Let's begin with the surface that our nanobody covers on its target, an L,D-transpeptidase from Bacillota. It is mostly a patch of beta strands, bordered by loops and a little helix, where hydrophobic side chains lie among charged ones.

Here is the target sequence, possibly just one domain of the protein: MTEEELQPGDATSHANPGTGALETVETEPEDSEDAQPDVPSTGLDAGGFEDLWIEVDVTEQLVRIMGGDQVIKEMIASTGKQGHETPLGTFEIQNRGEWFFSEKYQQGAKYWVSFRDWGLYLFHSVVMDRDGNVIQEEAEKLGQPASHGCVRLSIEDAKWIYDNVPEKTKVVIHK

And here is the starting nanobody: DVQLQASGGGSVQAGGSLRLSCVASQNIPSDNIMGWYRQVPGSQRERVALIYNTLAVYAGSVEGRFTISRDNAKNSIYLQMNNLKPEDSAVYYCRAPYGRIYWGQGTQVTVSS

This is the structural model for those sequences.
Amino acid sequence: MTEEELQPGDATSHANPGTGALETVETEPEDSEDAQPDVPSTGLDAGGFEDLWIEVDVTEQLVRIMGGDQVIKEMIASTGKQGHETPLGTFEIQNRGEWFFSEKYQQGAKYWVSFRDWGLYLFHSVVMDRDGNVIQEEAEKLGQPASHGCVRLSIEDAKWIYDNVPEKTKVVIHK
Amino acid sequence: DVQLQASGGGSVQAGGSLRLSCVASQNIPSDNIMGWYRQVPGSQRERVALIYNTLAVYAGSVEGRFTISRDNAKNSIYLQMNNLKPEDSAVYYCRAPYGRIYWGQGTQVTVSS
């Protein structure tokens, strides 16, 4: 029996995983009286710039946010444990949501971002109970393989990916 | 461009202790992962300990025996190694990001039975 880590569709869900990706984020008023526009930083800064991709190093248990060959940010991660390995290969960022809870595993997480099978394999926070409290013994495993295939991150790092990495961003997962 | 200077290795009997130090030539913010890796000839370099803000993570084989710490004022990280075992013998490298990943030159730790 193959058990996927915390599937959003498995829960008596308080969040609709599919709707998190439907937020309209563009409604910016054009306030310009010849003022310099607030353009995003050019070059190799934060997400949305050219050549953004995510590297998951299963051996080191690290996630790297990459801009071309430059490491923009590193994150301590926990990938799938023996027998439940995180899939290796090249994927793309898919849908996302703020919260889910799995009745099967009695675990939830914040800031999930799917990279395979539309909600089946995720980046997400350290796991939590139904009330959103961190399950401390699971959080203490951060930096070691511990999941059923998903990529666990600190809450802050999961939120960073949730906020900054667009859909279709390349994800490369390797040993 | 950053240079990492690792020191503190040496020879010790099993059960003994050593303290490794790594000094960076540049200030590396605490929200960047620094850490210690080790390598035995013929094997891949393996992670020993990482430090990230207030979080420290350890390889299972050293948990409870090794402690990583950081002194930001001195641009340094440390590895306190207690209850050393022969299987801890390796070259220990410190690691830090600064636009890319940099490695120190390594310091040998040898633990005899």

Numbering runs sequentially along each chain, without any antibody scheme. Nothing here is measured: the structures are predicted, and every effect comes from comparing the computed quality of their interfaces.

At the start, the binder's Ile33, in CDR1, rests against target Glu74, Met75 and Ile76. In CDR2, Tyr52 and Val57 lie against the same Ile76, and Tyr52 hydrogen-bonds to target Asp157. From the framework, Tyr37 hydrogen-bonds to target Glu60, and Arg47 to the backbone of target Glu60 and Gly143. In CDR3, Arg95 forms a salt bridge with target Glu74, close to the positive charge of target Arg64. This design is the current lead, and each mutant is built on whichever design leads at the time.

We start with Tyr52Leu, and the modelled interface deteriorates sharply. The nanobody can no longer be placed reliably, so there are no new contacts to inspect. Leucine cannot hydrogen-bond to target Asp157, which suggests that this spot needs some polarity.

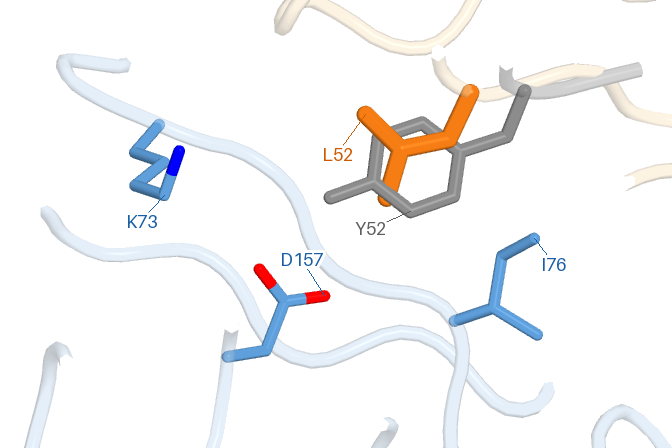
Tyr52Leu is shown with the old side chain in gray, the new one in orange, and target Lys73, Ile76 and Asp157 in blue. In every panel, a dashed line is a polar contact in that particular model; the text goes by what most predictions agree on, which may be fewer bonds.

With Ile33Leu, the modelled interface also deteriorates badly, and the pose becomes uncertain. Leucine is as large and as hydrophobic as isoleucine but branches differently, so the fit against target Glu74, Met75 and Ile76 probably depends on shape.

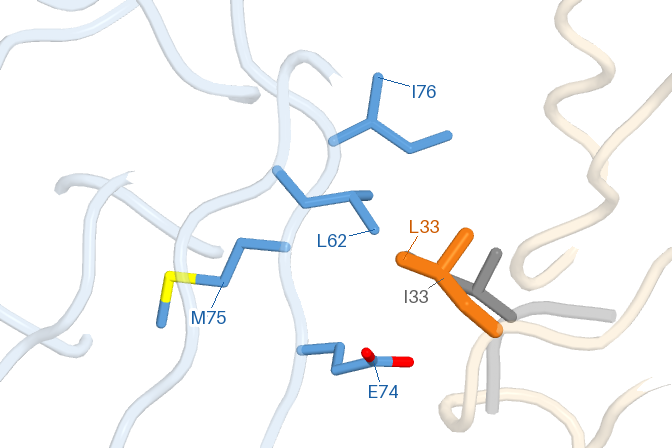
Ile33Leu appears beside target Leu62, Glu74, Met75 and Ile76.

Now take Tyr52His: the modelled interface improves greatly, and this becomes the current lead. Histidine only grazes target Ile76 and Asp157, but contacts appear elsewhere. Binder Asp31 forms a salt bridge with target Lys73, while binder Leu50 and Pro97 meet target Leu62 and Glu74, respectively. Perhaps a slimmer side chain that is still polar lets its neighbours settle in.

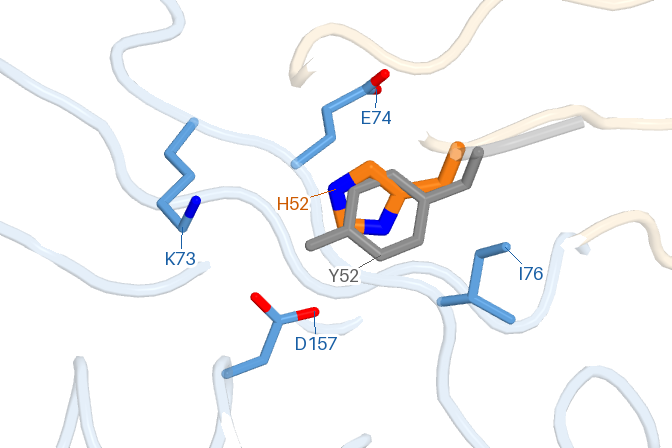
Tyr52His is drawn with target Lys73, Glu74, Ile76 and Asp157.

His52Lys + Pro97Leu improves the modelled interface, and we carry both mutations forward. Lys52 makes a salt bridge with target Asp157 and a hydrogen bond to the backbone of target Glu74. In CDR3, Leu97 extends proline's contact with Glu74 to target Val71 and Lys73. Both changes make chemical sense, but this mutant cannot separate them.

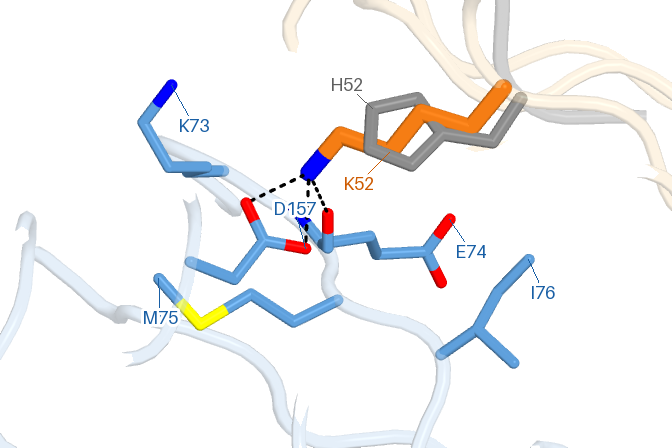
His52Lys is shown near target Lys73, Glu74, Met75, Ile76 and Asp157.

Under Ile33Val + Arg95Phe, the modelled interface deteriorates severely, leaving no dependable pose. Valine shortens the side chain lying on the target strand, and phenylalanine cannot pair with the charge of target Glu74. Either could be responsible.

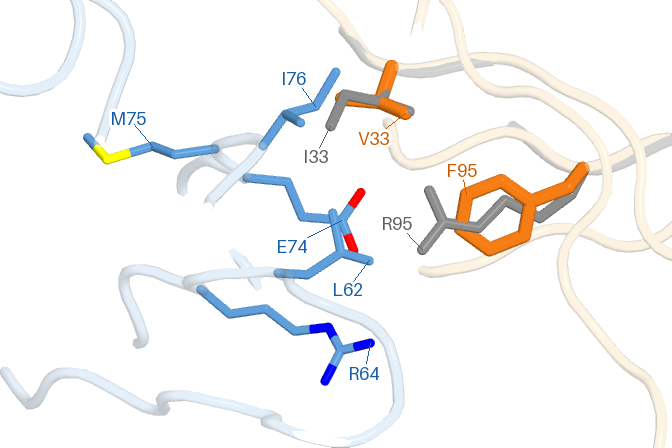
Ile33Val + Arg95Phe is laid onto the earlier pose, with target Leu62, Arg64, Glu74, Met75 and Ile76.

What about Arg95Phe alone? Again the modelled interface deteriorates severely, and the pose is unreliable. Any relief from repulsion by target Arg64 seems to matter much less than losing the salt bridge to Glu74.

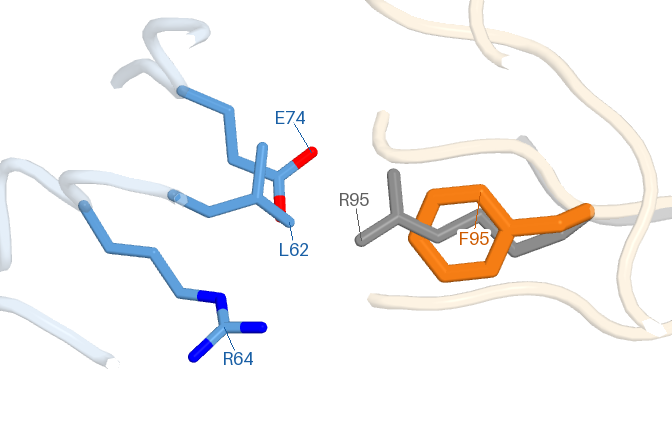
Arg95Phe is laid onto the earlier pose, beside target Leu62, Arg64 and Glu74.

With Gly99Ile, the modelled interface deteriorates. This CDR3 glycine makes a backbone-to-backbone hydrogen bond with target Val71, whereas isoleucine merely brushes that residue. A bulky, branched side chain may keep the backbones from lining up.

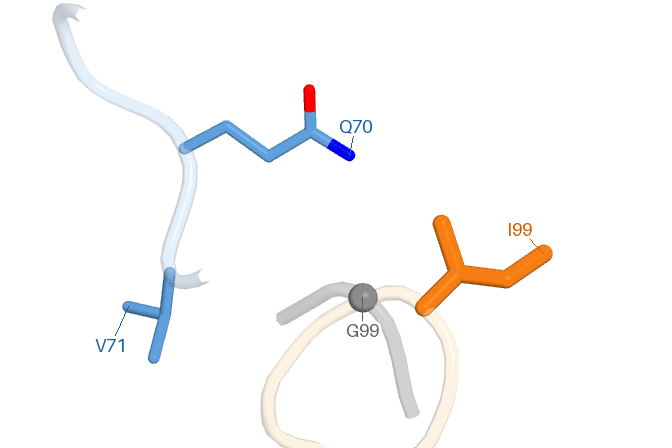
Gly99Ile appears with target Gln70 and Val71.

Next comes Ile33Met + Leu55Ile, and the modelled interface deteriorates. Methionine keeps isoleucine's contacts and adds target Leu62. In CDR2, however, position 55 goes from lying against target Ile76 to skimming Ile76 and Ser154. Binder Asp31 also loses its salt bridge to target Lys73, though it escapes the like charge of target Glu156. The losses apparently dominate, but we cannot blame either mutation alone.

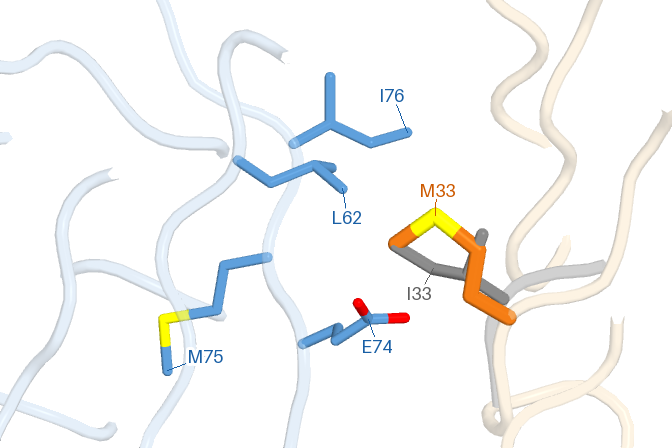
Ile33Met is drawn against target Leu62, Glu74, Met75 and Ile76.

Lys52His leaves the modelled interface about the same, so lysine stays. Histidine rests on target Ile76 in place of lysine's bonds to Glu74 and Asp157. This mutant differs from the previous lead only by Pro97Leu, which suggests that position 97 supplied much of that earlier gain.

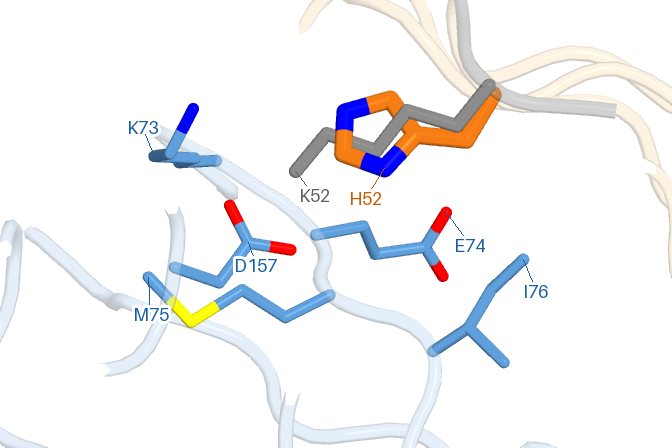
Lys52His is shown with target Lys73, Glu74, Met75, Ile76 and Asp157.

For Asp31Trp + Ile33His, the modelled interface deteriorates sharply, and no clear pose emerges. These CDR1 mutations remove the charge that pairs with target Lys73 and put a polar ring where isoleucine fitted the strand. Both may contribute.

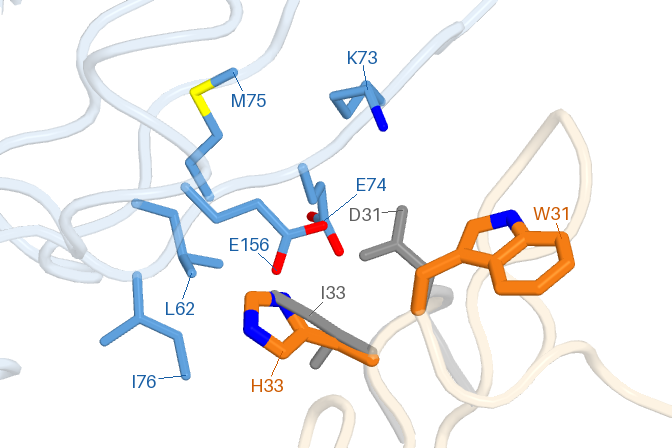
Asp31Trp + Ile33His is laid onto the earlier pose, with target Leu62, Lys73, Glu74, Met75, Ile76 and Glu156.

Asn53His + Tyr58Thr makes little difference to the modelled interface, and neither is kept. In CDR2, position 53 loses a faint contact with target Glu156, and position 58 trades a backbone hydrogen bond to target Gln144 for a light touch. These contacts look dispensable.

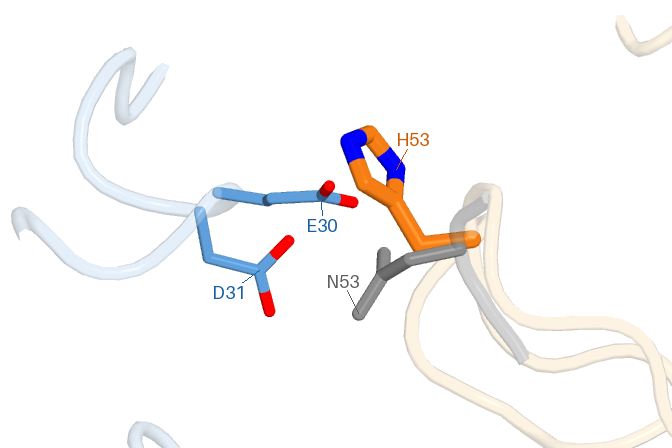
Asn53His is shown with the old binder laid onto the new pose, near the target's Glu30 and Asp31.

With Ile33Arg + Lys52Arg, the modelled interface deteriorates greatly, and the binder's placement is uncertain. Position 52 keeps its charge, so I suspect the long, charged residue replacing a hydrophobic one at 33, although the pair cannot prove it.

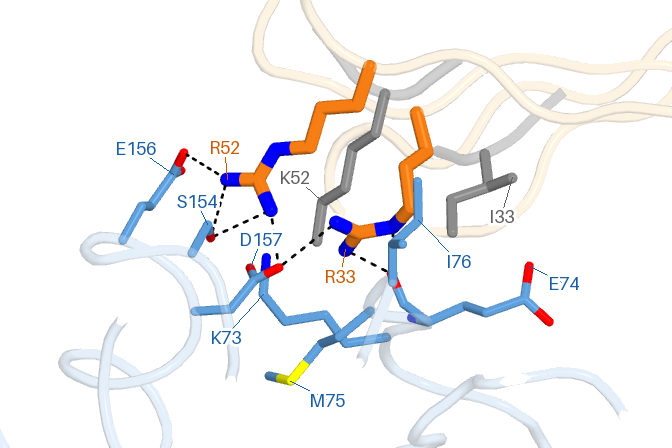
Ile33Arg + Lys52Arg appears with target Lys73, Glu74, Met75, Ile76, Ser154, Glu156 and Asp157.

After Leu50Ile, the modelled interface holds steady, and the current lead stays. This CDR2 side chain shifts from target Leu62 to Ile76, apparently an even exchange of hydrophobic contacts.

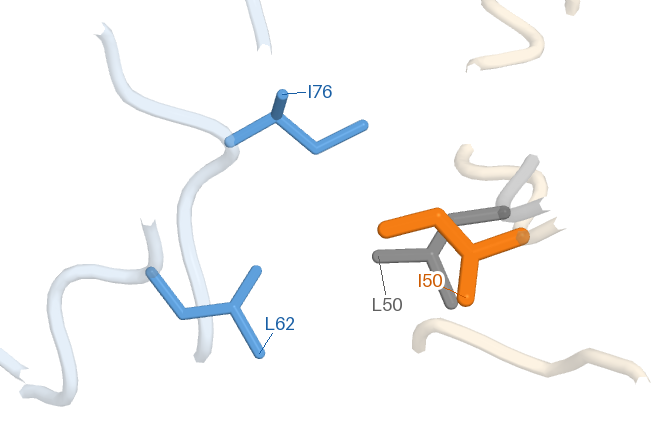
Leu50Ile is drawn with target Leu62 and Ile76.

Leu55Gly makes the modelled interface deteriorate. Without a side chain, position 55 loses target Ile76 and finds no stable partner. Binder Lys52 now leans on Ile76, but that does not seem to replace leucine's hydrophobic cover.

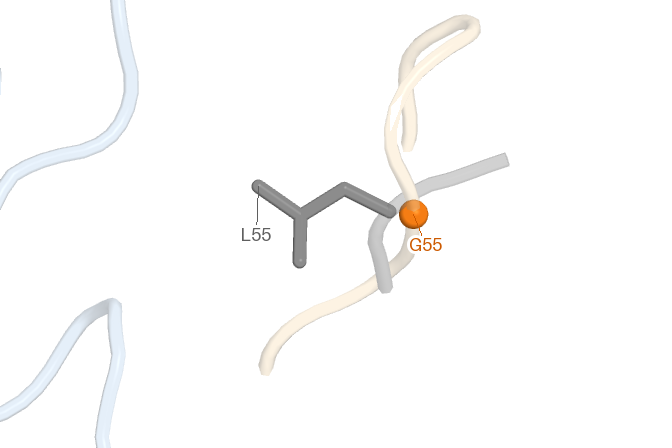
Leu55Gly is shown with the old binder laid onto the new pose and no target residue close enough to draw.

Now Ile33Thr + Arg95Asn: the modelled interface deteriorates badly, with no trustworthy pose. Threonine is smaller and more polar than isoleucine, and asparagine is short and neutral, so both could weaken the predicted hold around target Glu74.

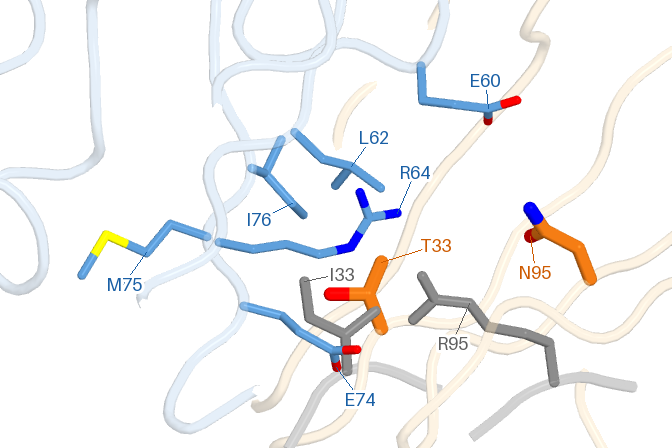
Ile33Thr + Arg95Asn appears with target Glu60, Leu62, Arg64, Glu74, Met75 and Ile76.

With Arg95Asn by itself, the modelled interface deteriorates sharply. The salt bridge to target Glu74 is gone, and asparagine makes no lasting contact. Binder Tyr37 also loses target Glu60, and binder Leu97 loses target Val71, although binder Leu55 gains target Leu142. The arginine may therefore help position the whole binding face.

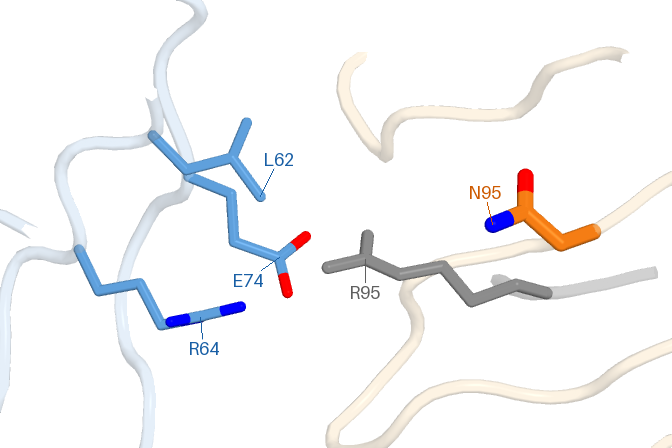
Arg95Asn is shown beside target Leu62, Arg64 and Glu74.

With Tyr58Phe + Leu97Met, the modelled interface improves, and this becomes the current lead. Position 58 loses its backbone hydrogen bond and only grazes target Gln144, while Met97 meets target Val71, Lys73 and Glu74, as leucine did. Flexible methionine might fit better, but the contacts don't explain the gain, and neither mutation is isolated.

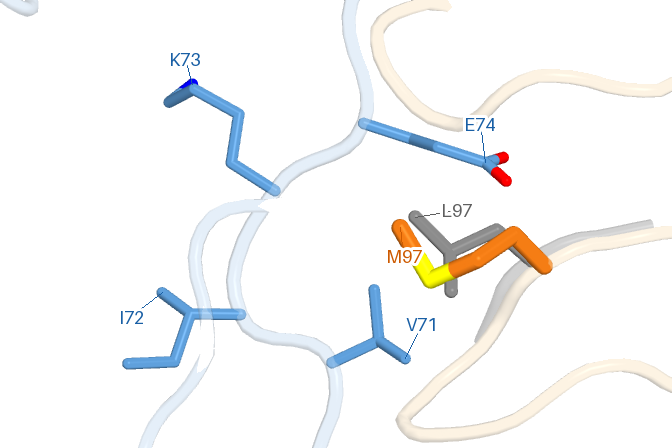
Leu97Met is drawn with target Val71, Ile72, Lys73 and Glu74.

Under Leu50Phe + Gly99Pro, the modelled interface deteriorates greatly. Phenylalanine presses on target Leu62 and Ile76, which leucine only skims in the current lead. Binder Arg47, Val57 and Phe58 gain contacts with the target loop spanning Leu142 to Gln144, and binder Asp31 moves clear of target Glu156. But binder Leu55 leaves target Ile76, and position 99 loses its backbone bond to target Val71. Proline, rigid and lacking an amide hydrogen, is a plausible cause, though the bulk at 50 may share the blame.

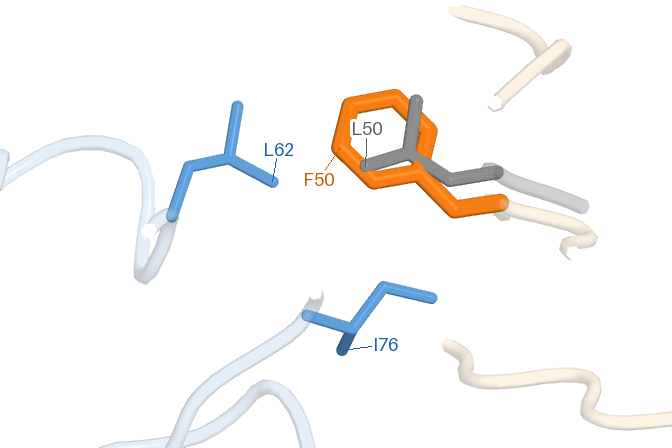
Leu50Phe appears beside target Leu62 and Ile76.

So the best design overall carries Tyr52Lys + Tyr58Phe + Pro97Met, and its modelled interface is confidently predicted and greatly improved over the start.

Here is its sequence: DVQLQASGGGSVQAGGSLRLSCVASQNIPSDNIMGWYRQVPGSQRERVALIKNTLAVFAGSVEGRFTISRDNAKNSIYLQMNNLKPEDSAVYYCRAMYGRIYWGQGTQVTVSS

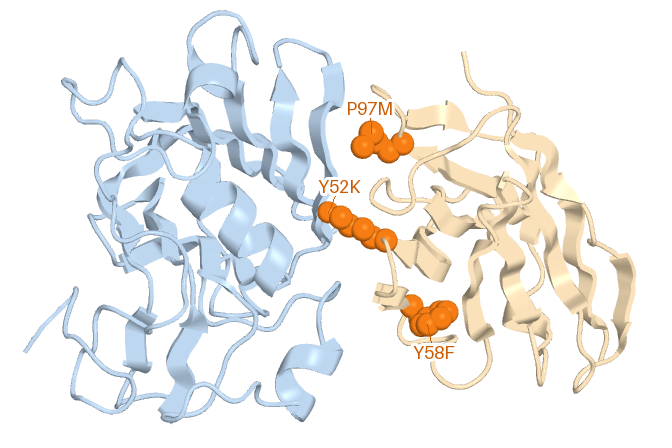
The whole final complex shows the target in pale blue, the binder in pale orange, and the side chains that differ from the start as orange spheres.

What, then, does this target want? The predictions favor a binder that follows the target strand from Val71 to Ile76. On the binder, that means isoleucine at 33 for shape, arginine at 95 to pair with target Glu74, a flexible hydrophobic residue such as methionine or leucine at 97, and glycine at 99 for the backbone bond. They favor lysine or histidine at 52, near target Asp157, and leucine at 55 over target Ile76. Binder Asp31, Tyr37 and Arg47 supply further polar contacts, though none is tested alone, while 53 and 58 appear tolerant and 50 accepts isoleucine. By the same predictions, avoid replacing Ile33, even with a close relative, or removing the charge at 95. Avoid leucine or tyrosine at 52, stripping the side chain from 55, and adding bulk or rigidity at 99.